# An antibody Fv against a DUF2914 domain

How does an antibody grip a patch of β-strands and loops where small hydrophobic side chains alternate with polar groups? Burying the greasy parts pays, but every polar group buried along with them needs a partner to replace its water. That was the problem posed by our target, a DUF2914 domain-containing protein from Cytophagales.

Target sequence: MTFEPTSQLLAFVLPMSFRKGDLTFSRATNARDEIHISVAPDTKPRHVVSTAQLAKGIWRVVLNWSDGRLQYHDEKEISVV

Starting Fv: VH: QVQLVQSGAEVKKPGSSVKVSCKASGGTSSIKRISWVRQAPGQGLEWMGWINSNTDRTNYAQKFQGRVIITADESSNTAYMELNSLKSEDTAVYYCAKPLDDEDGFNYDLQDLPLAIWGQGTMVTVSS VL: DIVLTQTPLSLPVSLGDQASISCRSSQSLLQSNGNTYLHWYLQKPGQSPKLLIYKVSNRFSGVPDRFSGSGSGTDFTLKISRVEAEDLGVYFCSQTDIYVRITFGAGTKLELK

This is the structural model for those sequences.
């Protein structure tokens, strides 16, 4: 996962074989601030989501996806400015 | 039920500024995620920017970056759009508009802004 | 910047006609979450725009079922099965891009022959 703070985008690459995915944004101190975004298969492996409406500060970002056989996880801390 | 009511028409000289207000009223209304859209006489719609007062974020169309300031006052349920360095080309009807909101904080689907509720419009005329 | 091209710019009709309005985007509007944020608005003479269709095909509350939206990727269509006098005005398509920025098509004026 790559966070682009100037363009306010989070980008990630998934294999073309992926079946379903899910992206969760959370604050360390408040689970009520969780934001869930589905990730759907596309004709291109690169996916982007906007961080433009997220409150400024530190967010924990968790990407979960499956290729139909195995489950995969990726995690990043981003600083929304 | 939710209504957006805008301030009255204004006549301005080139080089001056205008500040248009947009008050939300009716029920449990909120000024979260307010967009400003303008329409020059006989022309189409042009998005200027939005504010999300819940997250304290703004986003401006590139054309207006540096000239527009969008703000909100949650205590009065009022959003404002200020346009500086006015030119005759800025003569237009200015609308505030918003999506349907979630009263519980973060707006559902932060990737989209379907403009469900529109103010009545404010005519701003720029002439010498 | 995503450009939306509407055709036709003017659509003369008789009451009771079927009408079809096209909106074409300069790039695919399919986003990573599987949504397509393509919306349709109607502006009647002397009025503010009103939301008709959101996310390609979903009718907004109070919109008659004679309005339907369809399309995917770059090509989208608004159809009116039987035009009524209250349907006259300018129709705009609109999209929200990956930066959460909005653009509008130039509009299609639905008017009597």

All structures and outcomes here came from modelling, and experiments might tell a different story. Numbering runs sequentially along each chain. Antibody residues are marked VH or VL, and unmarked residues belong to the target.

At the start, CDR-H2 and CDR-H3 converged on the target loop around Q53, while CDR-L1 and CDR-L3 met A40, H47, V48 and L9. Each variant was compared with the reference, meaning the best design up to that point.

## VH R33P + VH Q111N + VL I98V

This variant was predicted to weaken binding greatly. Beforehand, VH R33 in CDR-H1 had grazed Q53, VL I98 in CDR-L3 had rested on V48, and VH Q111 in CDR-H3 had packed against V49 and S50, hydrogen-bonding to the S50 backbone. Proline restricts a loop and asparagine has less reach than glutamine, but without a reliable pose we could not assign blame.

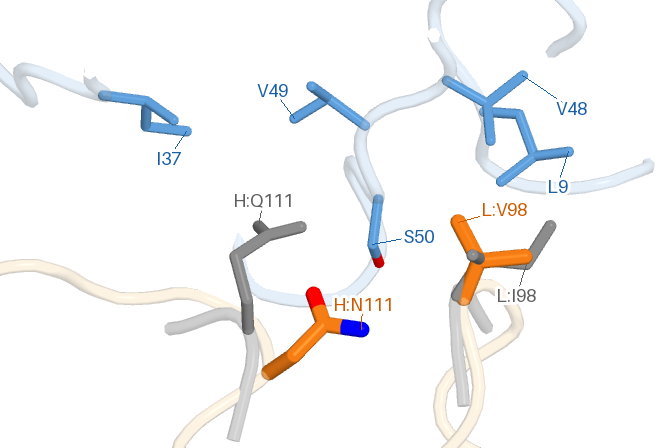
VL I98V and VH Q111N near target L9, I37 and V48–S50, with old side chains gray, new ones orange and target residues blue. In every panel, a dashed line is a polar contact in that particular model; the text follows the consensus of the predictions, so the two can differ.

## VH I34V

Removing a single carbon here was predicted to strengthen binding. Neither side chain at this CDR-H1 position made lasting contact with the target, so the contacts offered no explanation. Perhaps valine seated the loop differently. The variant became the reference.

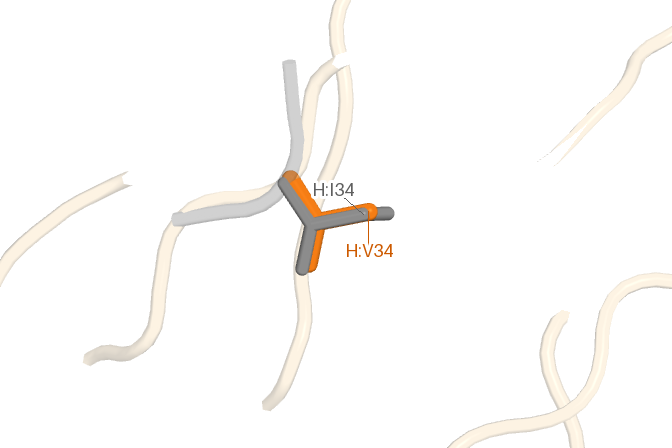
VH I34V, with no target residue close enough to draw.

## VH P99A + VL N33D + VL I98V

Together, these substitutions were predicted to strengthen binding, and all were carried forward. VL V98 kept the contact with V48 and added L9, a plausible hydrophobic fit. VH 99 in CDR-H3 stayed clear of the target, and VL 33 in CDR-L1 only skimmed I37 through A40, before and after. Valine at VL 98 was evidently tolerated, though its own contribution was not isolated.

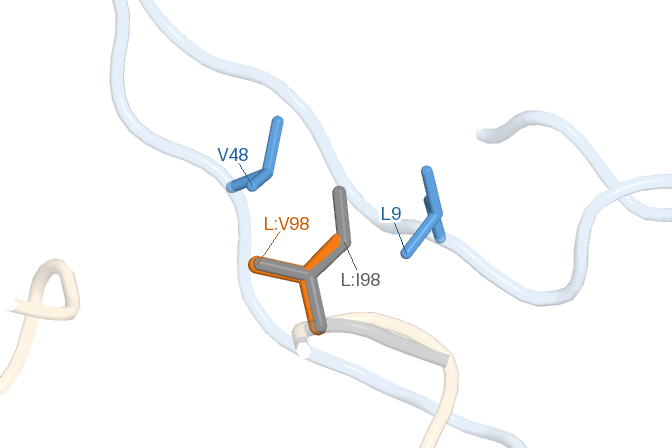
VL I98V beside target L9 and V48.

## VL S32G

A large weakening of binding was predicted for glycine. The CDR-L1 serine had paired backbone to backbone with A40, packed against H47 and hydrogen-bonded to the V48 backbone. Glycine made only a backbone bond with V48. Farther away, VH W50 lost A52 and Q53, and VH T55 lost its bond to Q53, despite new contacts from VH R57 and VH L110. The serine thus seemed to help position the whole Fv.

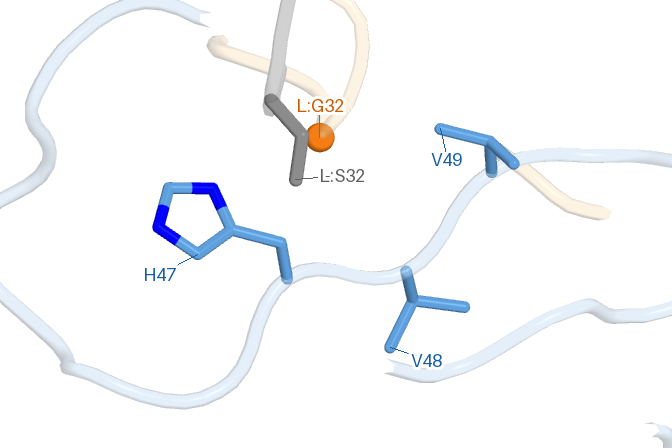
VL S32G beside target H47, V48 and V49.

## VL G34H

Histidine was predicted to weaken binding. Where the CDR-L1 glycine had merely brushed A40, histidine packed against it and hydrogen-bonded to the P41 backbone. However, VH D112 lost its backbone bond to Q53, and VL V98 lost L9. The added bulk may have bought local contact at the expense of the wider fit.

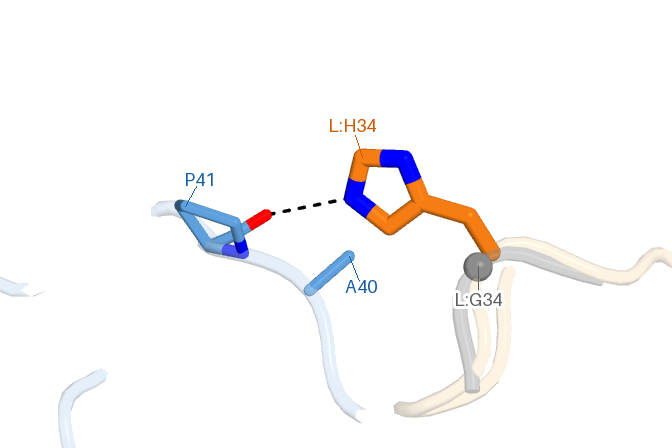
VL G34H beside target A40 and P41.

## VH L113F + VL D33N

This pair was predicted to strengthen binding and became the reference. VH 113 in CDR-H3 stayed at the fringe of Q53, while VL 33, back to its original asparagine, still only skimmed the target. Elsewhere, VH R33 gained a hydrogen bond to Q53. The aromatic ring might have organized the neighbouring loops, but either substitution could have been responsible.

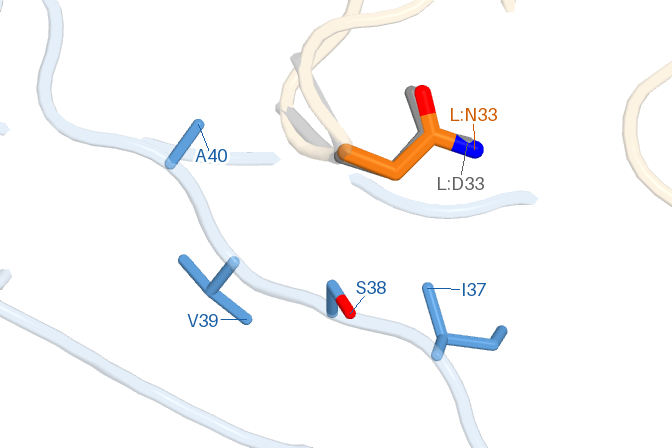
VL D33N near target I37, S38, V39 and A40.

## VH N52V + VL G34I

Here binding was predicted to weaken sharply. In CDR-H2, VH N52 had hydrogen-bonded to Q53, whereas valine could only lean against it. VH T55 and VH R57 also lost contacts with Q53. VL I34 packed on A40, and contacts appeared with I37 and H47. Depriving Q53 of a polar partner was a plausible cost, though confounded with bulk at VL 34.

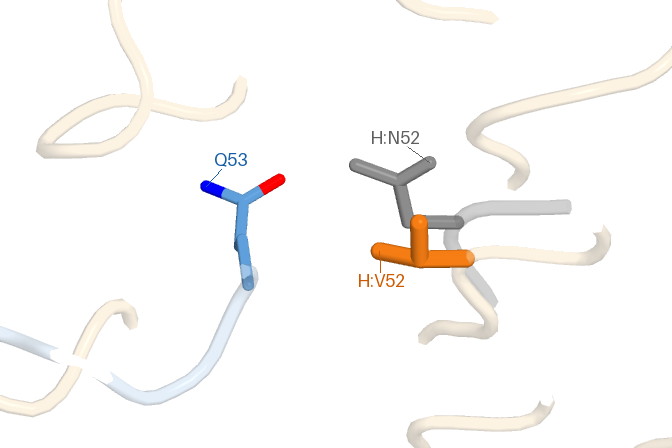
VH N52V beside target Q53.

## VH D112N + VL L30I + VL S32D

These substitutions were predicted to weaken binding severely. VL D32 preserved the serine's contacts but brought a negative charge close to D42, probably an unfavourable encounter. VL I30 gave up a marginal contact with D42. In CDR-H3, VH N112 lacked the backbone bond to Q53, and neighbouring VH Q111 let go of V49 and S50. Either chain could have carried the penalty.

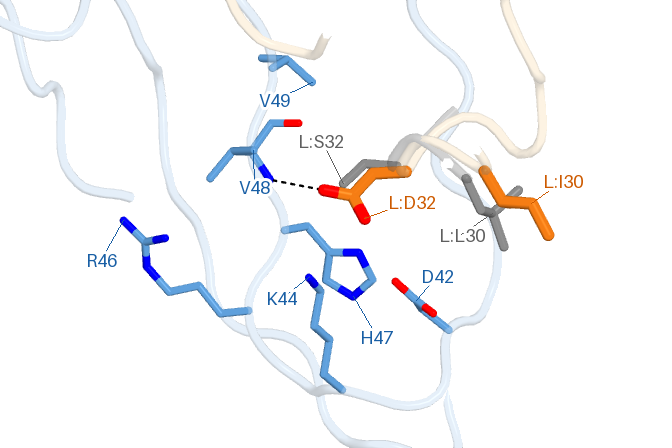
VL S32D and VL L30I near target D42, K44 and R46–V49.

## VH T55S + VL S32N + VL Y99K

The prediction was for much weaker binding. VH T55 in CDR-H2 had hydrogen-bonded to the Q53 backbone and packed along Q53 through A55, and serine lacks its methyl group. Asparagine enlarged the well-connected VL S32, while lysine put a charge where VL Y99 in CDR-L3 had covered L9. No dependable pose emerged, so these remained chemical suspicions.

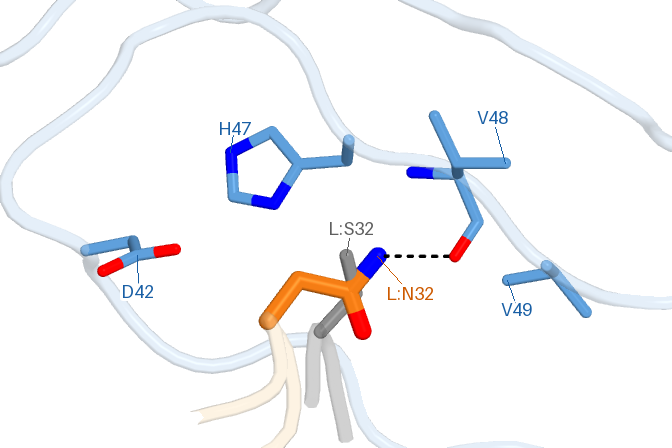
VL S32N near target D42, H47, V48 and V49.

## VH R33T + VH L110M + VL G34D

Binding was predicted to weaken substantially. VH T33 still hydrogen-bonded to Q53. In CDR-H3, VH M110 kept the leucine's I35 contact and backbone bond to Q53, but traded packing on Q53 for F25 and L54. VL D34 pressed against A40. Although contacts appeared with I37 and H47, VH R57 lost its T51 bond and L54 packing. The culprit was unclear, but a side chain at VL 34 again accompanied losses in VH.

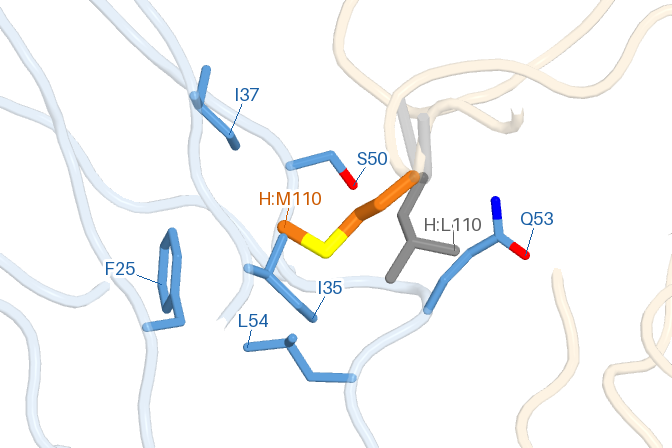
VH L110M among target F25, I35, I37, S50, Q53 and L54.

## VH S53T

Threonine was predicted to leave binding essentially unchanged. Neither residue at this CDR-H2 position engaged the target steadily, so the extra methyl presumably had little to gain or disturb. The reference kept serine.

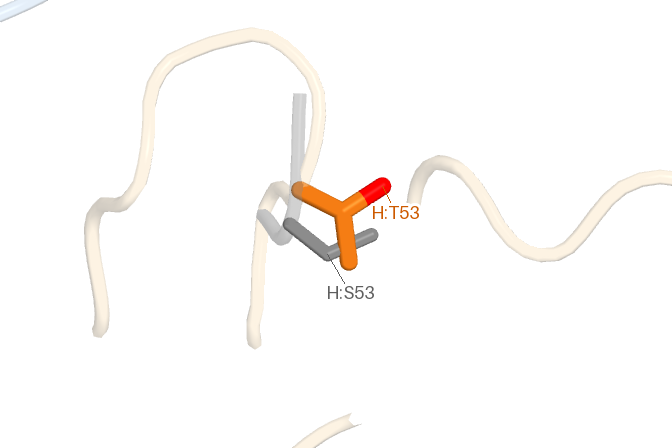
VH S53T, with no target residue within drawing range.

## VH F113D

Aspartate was predicted to weaken binding. Only the ring's glancing contact with Q53 disappeared, which hardly explained the result. Phenylalanine may instead have supported CDR-H3 through hydrophobic packing that a small, charged side chain could not supply.

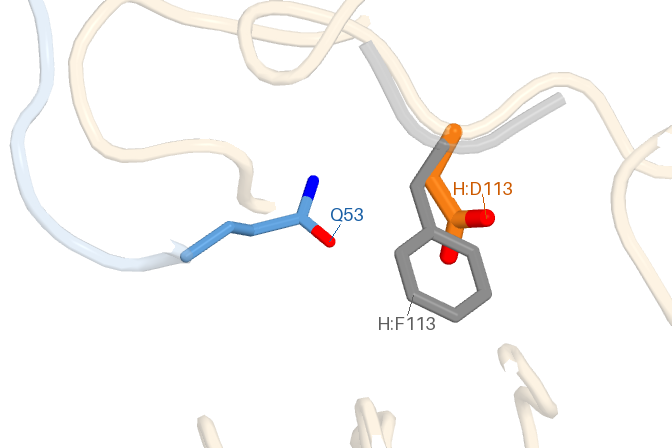
VH F113D near target Q53.

## VH F106Y

Adding a hydroxyl made no appreciable difference to predicted binding. This CDR-H3 residue had touched target D33 in the starting design, but neither ring now made steady contact. VL S32 gained a hydrogen bond to H47 without evident benefit, and the reference stood.

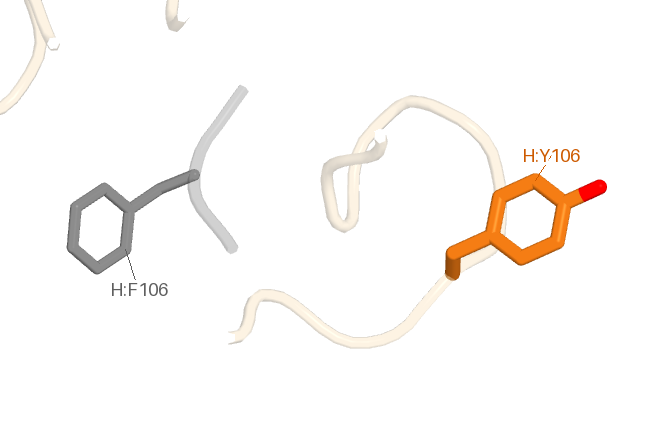
VH F106Y, with the old binder laid onto the new pose and no target residue near enough to draw.

## VH R57G + VH L110W

This combination was predicted to weaken binding drastically. VH R57 in CDR-H2 had hydrogen-bonded to Q8 and the backbones of T51 and L54, while lying against Q53, L54 and K56. Glycine has no side chain for that job, and tryptophan may have crowded the leucine's place between I35 and Q53. No credible pose was available to check either idea.

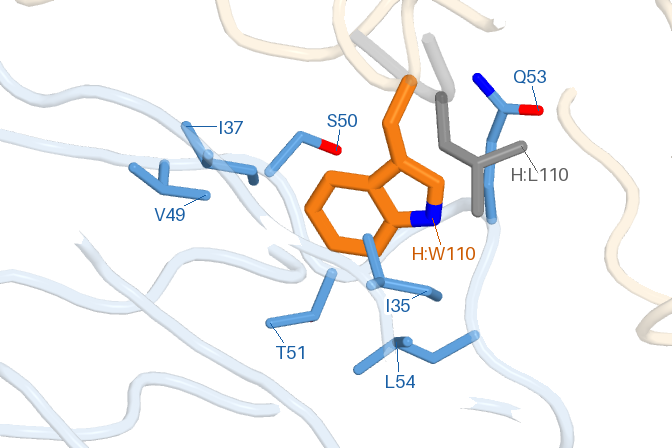
VH L110W near target I35, I37, V49–T51, Q53 and L54.

## VH T55M + VH F113E

Predicted binding weakened greatly with this pair. The pose shifted, and methionine, lacking threonine's hydroxyl, left Q53 through A55 and only grazed D22 and N64. VH R57 lost Q8, T51 and K56, while VH E113 had no lasting target contact. Both a longer residue at VH 55 and another acid at VH 113 were plausible liabilities.

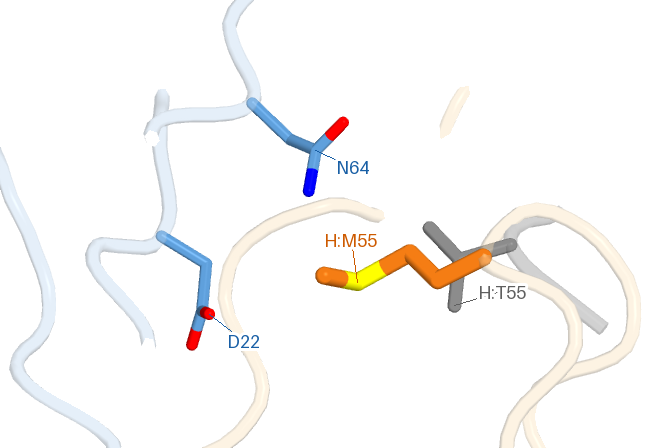
VH T55M near target D22 and N64, with the old binder laid onto the new pose.

## VL S32P

Proline was predicted to weaken binding by a wide margin. It kept the backbone bond with A40 and packed against V49, but lost H47 and the bond to V48. VH L110 gained contact with L54. Proline offers neither a hydroxyl nor a backbone NH, and, as with glycine, serine's combination of size and hydrogen bonding seemed hard to replace.

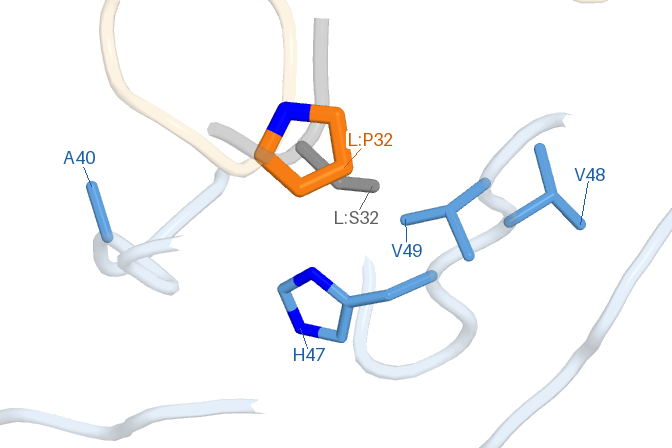
VL S32P beside target A40, H47, V48 and V49.

## What this target wants from a binder

The best design overall carried VH I34V + VH P99A + VH L113F + VL I98V. It had a confidently modelled interface and was predicted to bind far more strongly than the starting Fv.

Final Fv: VH: QVQLVQSGAEVKKPGSSVKVSCKASGGTSSIKRVSWVRQAPGQGLEWMGWINSNTDRTNYAQKFQGRVIITADESSNTAYMELNSLKSEDTAVYYCAKALDDEDGFNYDLQDFPLAIWGQGTMVTVSS VL: DIVLTQTPLSLPVSLGDQASISCRSSQSLLQSNGNTYLHWYLQKPGQSPKLLIYKVSNRFSGVPDRFSGSGSGTDFTLKISRVEAEDLGVYFCSQTDVYVRITFGAGTKLELK

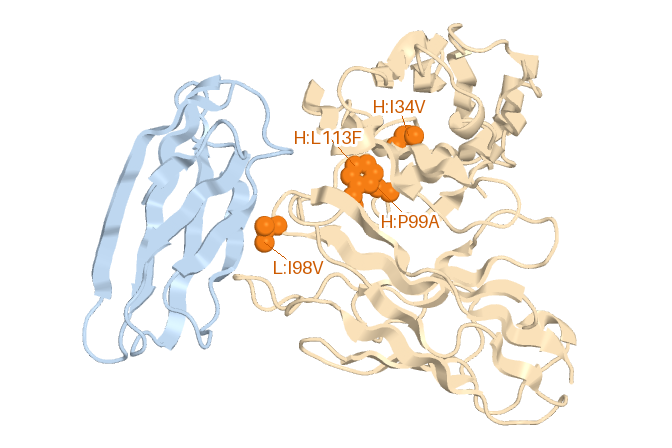
The final complex, with the target pale blue, the binder pale orange and side chains that differ from the start as orange spheres.

The predictions favoured surrounding Q53 with hydrogen-bond partners: VH R33, VH N52, VH T55 and the backbones of VH L110 and VH D112. The long VH R57 and VH Q111 side chains reached target backbone groups, while VH W50 and VH L110 supplied packing. Across the interface, small, neutral VL S32 bridged A40, H47 and V48, and hydrophobic VL V98 and VL Y99 covered L9. Many of these preferences rested on combined substitutions or modelled contacts alone.

The predicted gains came from variants that preserved this core and changed its surroundings, including valine at VH 34 and a hydrophobic ring at VH 113. The predictions argued against replacing VL S32, adding bulk at VL G34, or placing an acid at VH 113 or near D42. Above all, they disfavoured new local contacts that came at the cost of the hold on the Q53 loop.